The binder covers a patch of small nuclear ribonucleoprotein E where a helix lies beside a β-sheet. The patch is largely hydrophobic, with charged residues along its rim. All structures and binding outcomes here are computed predictions, and none has been measured in an experiment.

Target sequence: MSKKVQKVMVQPINLIFRYLQNRARIQIWLYEQNNLRIEGHIIGFDEYMNLVLDDAQEVHVKNKTKKQLGRILLKGDNITLIQNVAT

The starting binder, a 122-residue nanobody: DVQLVESGGGLVQPGGSLRLSCAASGFTSRLFGQGWFRQAPGKEREFIGAIIVSSGSPFYAVSEKGRFTISRDNSKNTLYLQMNSLRPEDTAVYYCAAAPLFSLTSRLYDYWGQGTLVTVSS

Structure prediction before any mutation:
Amino acid sequence: MSKKVQKVMVQPINLIFRYLQNRARIQIWLYEQNNLRIEGHIIGFDEYMNLVLDDAQEVHVKNKTKKQLGRILLKGDNITLIQNVAT
Amino acid sequence: DVQLVESGGGLVQPGGSLRLSCAASGFTSRLFGQGWFRQAPGKEREFIGAIIVSSGSPFYAVSEKGRFTISRDNSKNTLYLQMNSLRPEDTAVYYCAAAPLFSLTSRLYDYWGQGTLVTVSS
Repeated sequence: MSKKVQKVMVQPINLIFRYLQNRARIQIWLYEQNNLRIEGHIIGFDEYMNLVLDDAQEVHVKNKTKKQLGRILLKGDNITLIQNVAT
Repeated sequence: DVQLVESGGGLVQPGGSLRLSCAASGFTSRLFGQGWFRQAPGKEREFIGAIIVSSGSPFYAVSEKGRFTISRDNSKNTLYLQMNSLRPEDTAVYYCAAAPLFSLTSRLYDYWGQGTLVTVSS
């Protein structure tokens, strides 16, 4: 019987790697921003937690709209929360 | 501005072992990720594993866990791939890659070696 990896908040690089390996679609909450989020798949990262996202979208929370961005680099210092998008 | 040279490929019998080397030279100070990929005839390039250069922490494709080990000698700027329990299915050209970021996808690696052929055959 295989074990599923449980969500662990202690090791951020391991969580990013798991999202990357599983092609998880994630939602990213931005510093000092309550109306705009970014969604996408992590395909790369560097030592500063800058993320390369593929199939990225701006999510406008109040308007309930999304804008396609394609492939983007998201600076790590703007990130406050990363979570898997529930199906 | 970064050169990668693989070595150590050759003919090996099933069940055998082989260690590949990838020597990096040039402007290597900005590298964050280094990895091994392989490409068998008629197949897509396949991720084997990669390492974060600064920490030496390796990450492996799930399918390759247990048989292959990635390590790095930072003083020589050299990445290694130790392959054990080799099978005919492991026959491929093995490539070293590097980038200023870490990724499991070949698309994000900027620098590539020319490859070293590994043939596993009786």

Numbering is sequential along each chain and follows no antibody scheme. At the start, binder F102 in CDR3 rests against target F17 and F45 and forms a backbone-to-backbone hydrogen bond with the latter, while binder S103 hydrogen-bonds to the backbone of target I43. Binder L101, L104, R107 and L108 extend this contact, joined by F32 from CDR1 and by I52 and F59 from CDR2. Each trial mutates the baseline, meaning the best design so far.

Trial 1 combines F32Y, I52W, F102Y and S103W, which are predicted to make the nanobody bind far worse. In the baseline, binder F32, I52 and F102 all lie against target F45, and binder S103 bonds to the nearby strand. The variant cannot be placed reliably on the target, so its contacts are unknown. All four side chains grow, which suggests crowding, but no single mutation can be blamed.

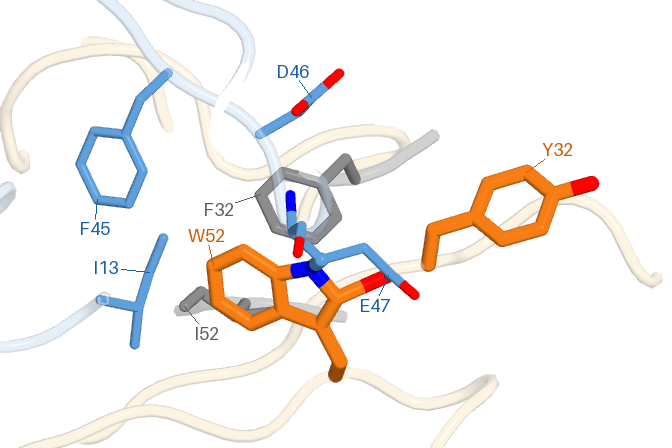
F32Y and I52W beside target I13, F45, D46 and E47, with old side chains in gray, new ones in orange and target residues in blue. Dashes in these pictures mark polar contacts in a single prediction; some don't hold up in repeat predictions, and the text doesn't count them.

In trial 2, the S103D variant, the predicted bond with the target is far weaker than in the baseline. The serine hydrogen-bonds to the backbone of target I43, and with aspartate there is no dependable binding position at all. Aspartate is larger, charged and normally unable to donate a side-chain hydrogen bond, so this spot probably calls for a small, neutral donor.

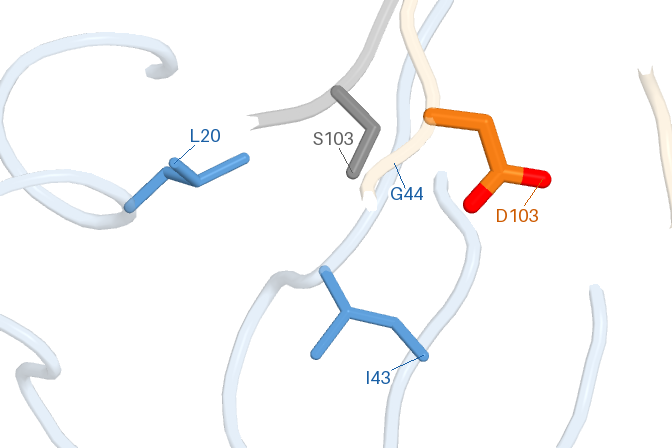
S103D with target L20, I43 and G44.

Trial 3 brings together F32Y, V53I, L101G and D110T. Next to the baseline, this variant is expected to bind far worse. Before the change, binder F32 lies along target F45, D46 and E47, and binder L101 meets target D46, while the other two positions make no lasting contact. Afterwards the arrangement of the complex is uncertain. Glycine may loosen CDR3, though its effect is not isolated.

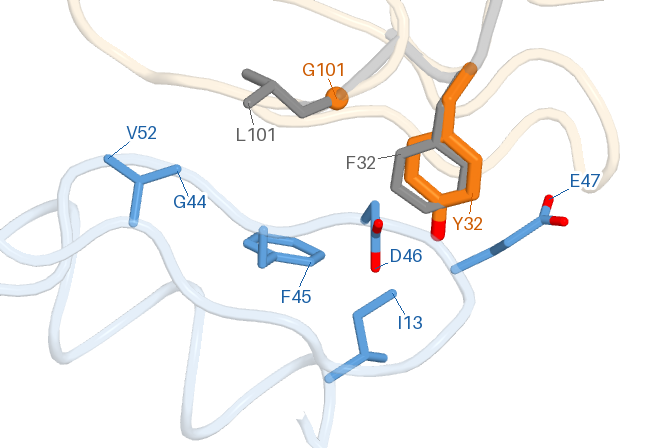
F32Y and L101G, laid onto the earlier design's pose, near target F45, D46 and E47.

In trial 4, L101H makes the nanobody's predicted binding worse. Histidine sits against target D46 just as leucine does, so the contacts do not explain the loss. One possibility is that a flat, polar ring fills this space less well than an aliphatic side chain.

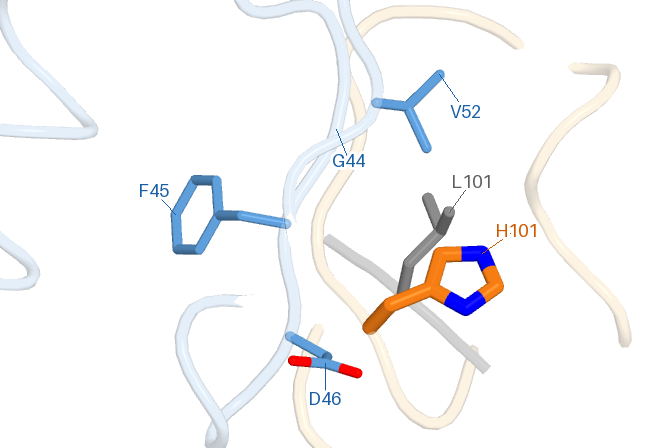
L101H with target G44, F45, D46 and V52.

In the L108N variant of trial 5, the modelled bond is weaker than in the baseline. Leucine nestles against target I43 and V52, whereas asparagine only grazes them. These two strand residues offer a greasy surface, and a polar amide is likely a poor cover for it.

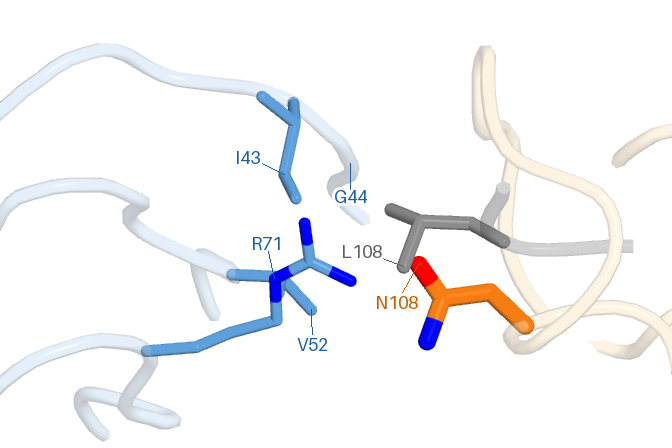
L108N with target I43, G44, V52 and R71.

Next to the baseline, the I52L variant of trial 6 is predicted to bind about equally well. The side chain stays on target F45 and trades target I13 for F17. Exchanging one hydrophobic contact for another appears to be an even deal, and the starting design remains the baseline.

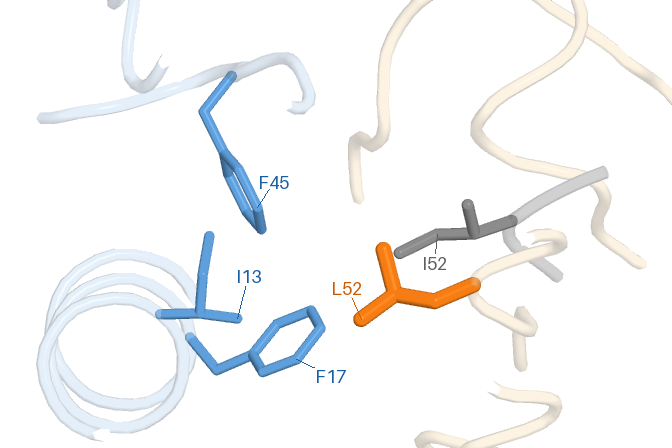
I52L with target I13, F17 and F45.

Trial 7 introduces F59H, F102K, S103P and R107I, which make computed binding far worse. In the baseline, both phenylalanines touch target F17, binder F102 and S103 hydrogen-bond to the target strand, and binder R107 forms a salt bridge with target D54. The variant has no trustworthy placement. A lysine on hydrophobic surface and a proline in place of a hydrogen bond donor are both plausible causes, but the mutations cannot be separated.

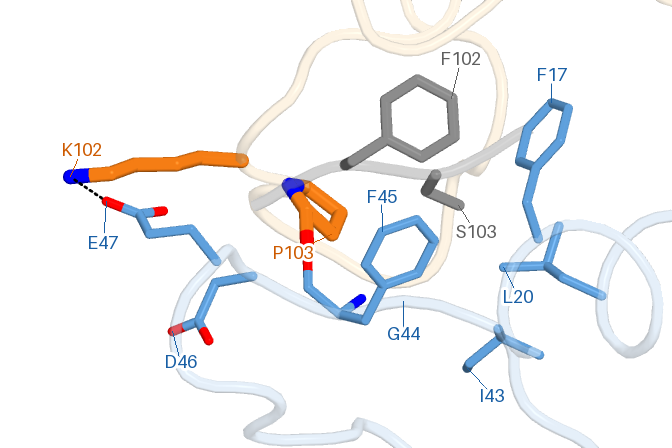
F102K and S103P near target F17, L20, I43 and F45.

In trial 8, the T105D variant, the predicted bond is stronger than in the baseline. Both threonine and aspartate only brush target I43, and elsewhere binder I52 loses its contact with target F45, so the contacts do not account for the gain. A negative charge may suit the neighborhood of target R71, although no salt bridge forms in this variant. T105D is carried forward into the new baseline.

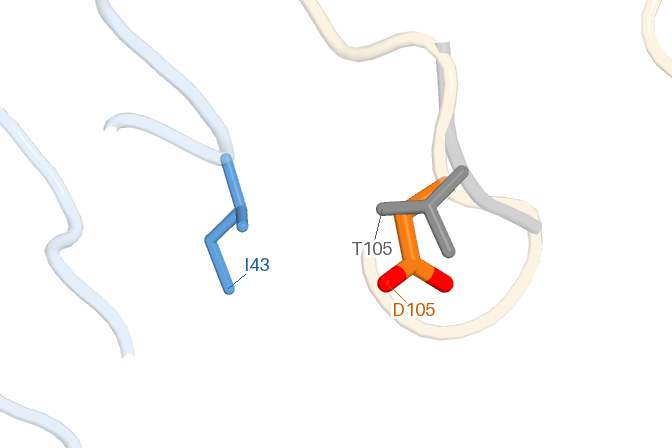
T105D with target I43.

Next to that baseline, the S55M variant of trial 9 is expected to bind about as well. Serine has no consistent partner, while the longer methionine reaches target I13, and binder I52 returns to target F45. The added hydrophobic contact apparently brings little net benefit, and the mutation is not kept.

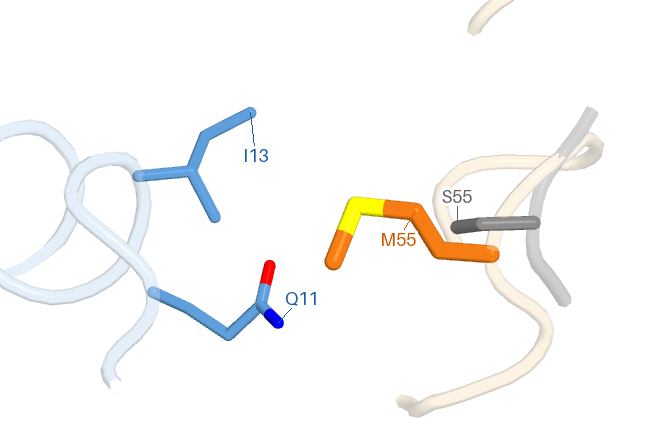
S55M with target Q11 and I13.

In trial 10, P58T makes no appreciable difference to predicted binding. Neither proline nor threonine holds a contact with the target, and CDR2 seems to tolerate losing the rigid ring. The baseline is unchanged.

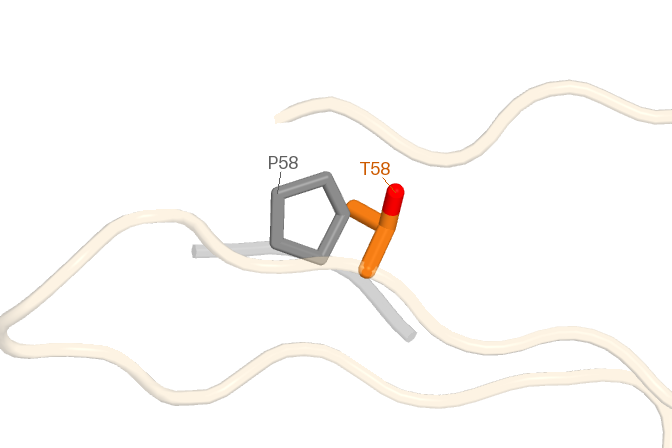
P58T, with no target residue near enough to be drawn.

In the F59S variant of trial 11, the computed bond is stronger than in the baseline. Phenylalanine leans on target F17; serine keeps that contact and also meets target Q21, forming a hydrogen bond with it. Its neighbors adjust too: binder I52 regains target F45, binder S57 settles on target F17 and binder F102 reaches target L20, while binder L104 leaves target Q21. A small polar side chain may let the nanobody sit more snugly on the helix. F59S joins T105D in the baseline.

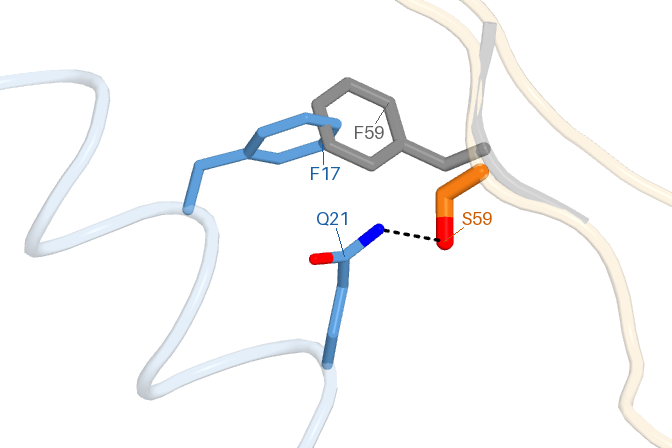
F59S with target F17 and Q21, the old binder laid onto the new pose.

Trial 12 combines F32H, S59G, L104W and L108I. Next to the baseline, the variant is predicted to bind far worse. The original residues span the site, touching target F45 to E47, F17 and Q21, L20, and I43 and V52, respectively. The new contacts cannot be read because the docking is unreliable. Glycine lacks the serine hydroxyl and tryptophan may crowd the helix, but any of the four changes could contribute.

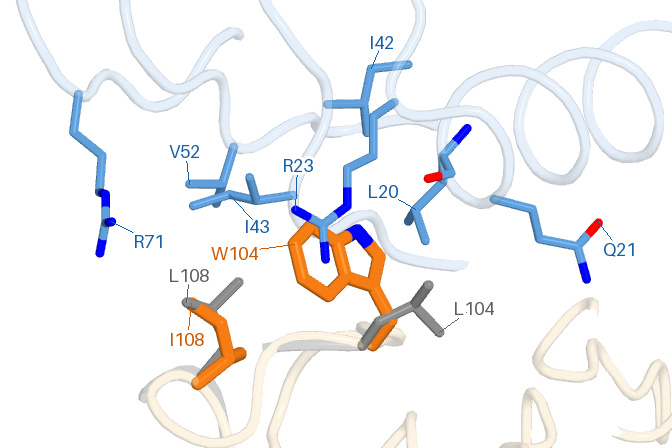
L104W and L108I near target L20, Q21, I43 and V52.

In trial 13, F32Y alone leaves modelled binding about the same. Tyrosine lies along target F45, D46 and E47 as phenylalanine does, so there seems to be room for its hydroxyl. This points toward the other mutations as the trouble in trials 1 and 3, although those start from a different baseline. Phenylalanine stays.

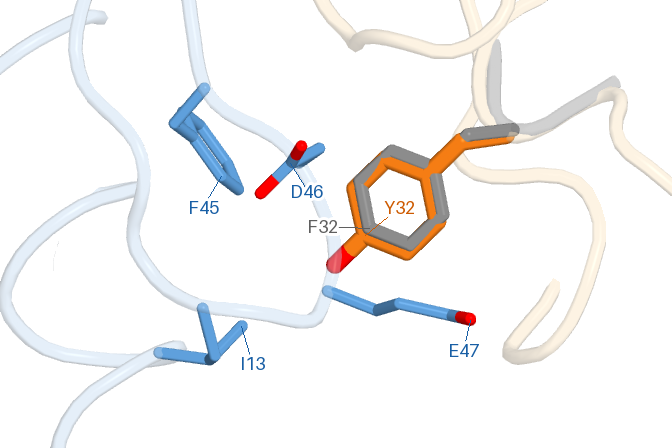
F32Y with target I13, F45, D46 and E47.

In the S57M variant of trial 14, the predicted bond is about as strong as in the baseline. Both side chains rest on target F17, and the extra length of methionine finds no new partner. The mutation is not carried forward.

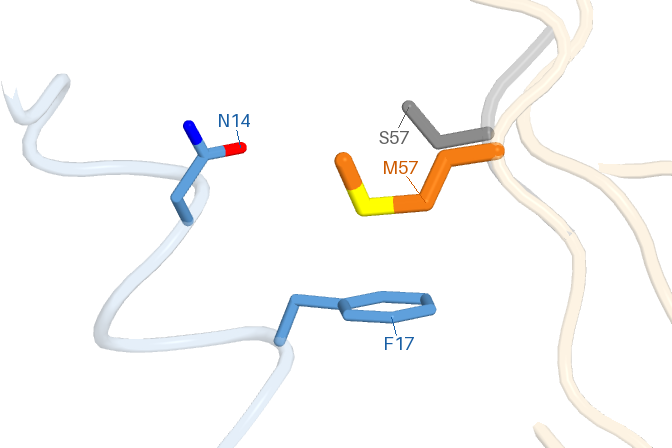
S57M with target N14 and F17.

Next to the baseline, the R107H variant of trial 15 is expected to bind about equally well. By now the arginine lacks its original salt bridge with target D54 but still sits near the positive charge of target R71. Histidine makes no regular contact, and binder D105 pairs with target R71. Although that looks favorable, it yields no clear gain, and the baseline keeps arginine.

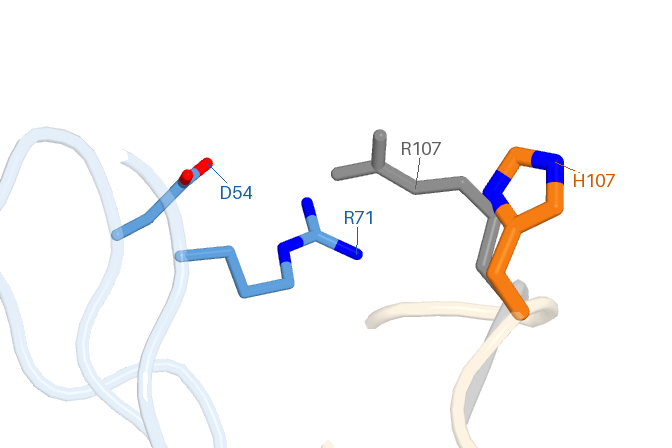
R107H with target D54 and R71.

Trial 16 introduces S57R, P58T, L101G and L104F, which make predicted binding worse. Binder R57 stays on target F17 and adds a hydrogen bond to target N14, but brings its charge close to target R18. Binder F104 touches target Q21 as well as the L20 that leucine covers, and positions 58 and 101 only skim the target before and after. A salt bridge also forms between binder D105 and target R71. Charge repulsion or a more flexible CDR3 may outweigh these additions, though neither is tested alone.

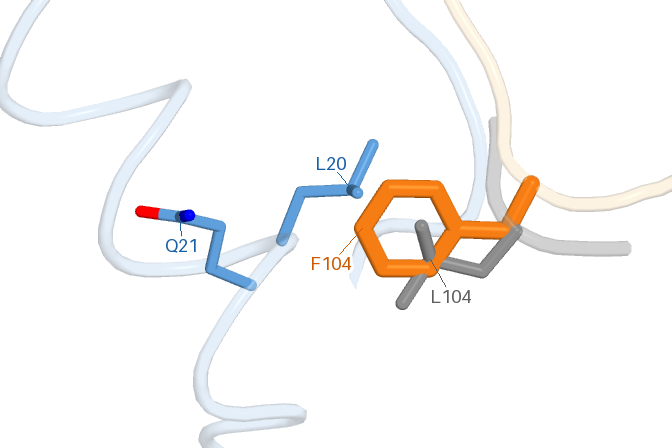
L104F with target L20 and Q21.

Trial 17 brings together S55M, P58T, P100R and R107E. In this variant, the predicted bond is stronger than in the baseline. Binder E107 replaces a like-charge encounter with a salt bridge to target R71, and binder M55 gains a contact with target I13. Binder T58 brushes target F17 and Q21 as proline does, and binder R100 extends a faint contact with target D46 to E47. The charge reversal is an attractive explanation, since S55M and P58T each change little on an earlier baseline, but it cannot be separated from P100R or from a joint effect. All four mutations are kept.

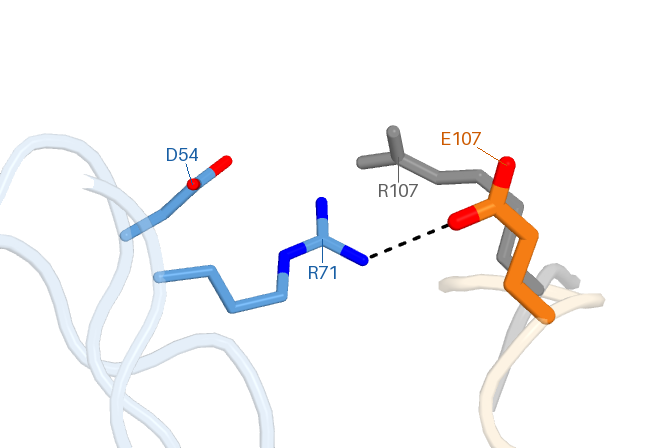
R107E with target D54 and R71.

The best design overall is that of trial 17, which carries S55M, P58T, F59S, P100R, T105D and R107E. It is predicted to bind far better than the starting nanobody, and its interface is modelled with confidence.

Final sequence: DVQLVESGGGLVQPGGSLRLSCAASGFTSRLFGQGWFRQAPGKEREFIGAIIVSMGSTSYAVSEKGRFTISRDNSKNTLYLQMNSLRPEDTAVYYCAAARLFSLDSELYDYWGQGTLVTVSS

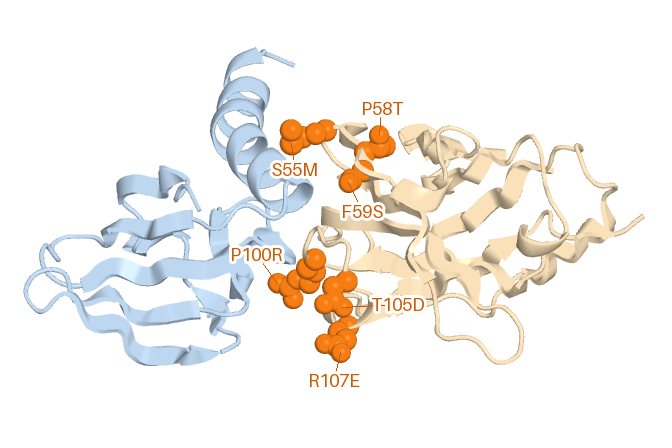
The whole final complex, with the target in pale blue, the binder in pale orange and side chains that differ from the start as orange spheres.

On this target, the predictions favor a binder that covers the hydrophobic surface between helix and sheet while hydrogen-bonding to the strand backbone. Binder F102 does both, with its ring against target F17, L20 and F45 and its backbone paired with the last of these. Next to it, the small, neutral binder S103 bonds to the backbone of target I43. Leucines surround this center: binder L101 on target F45 and D46, binder L104 on target L20, and binder L108 on target I43 and V52. Binder position 32 accepts phenylalanine or tyrosine, and position 52 accepts isoleucine or leucine.

Toward the rim, the predictions favor serine over phenylalanine at binder position 59, facing target Q21. They also favor an acid at binder position 105 and, less certainly, at 107; both pair with target R71 in the final design. Binder positions 55, 57 and 58 tolerate the uncharged replacements tried singly. The changes to avoid are aspartate at binder position 103 and polar replacements for the leucines at 101 and 108. Combinations that put extra bulk, charge, glycine or proline into binder positions 101 to 104 also lower predicted binding, although the share of each mutation is unknown.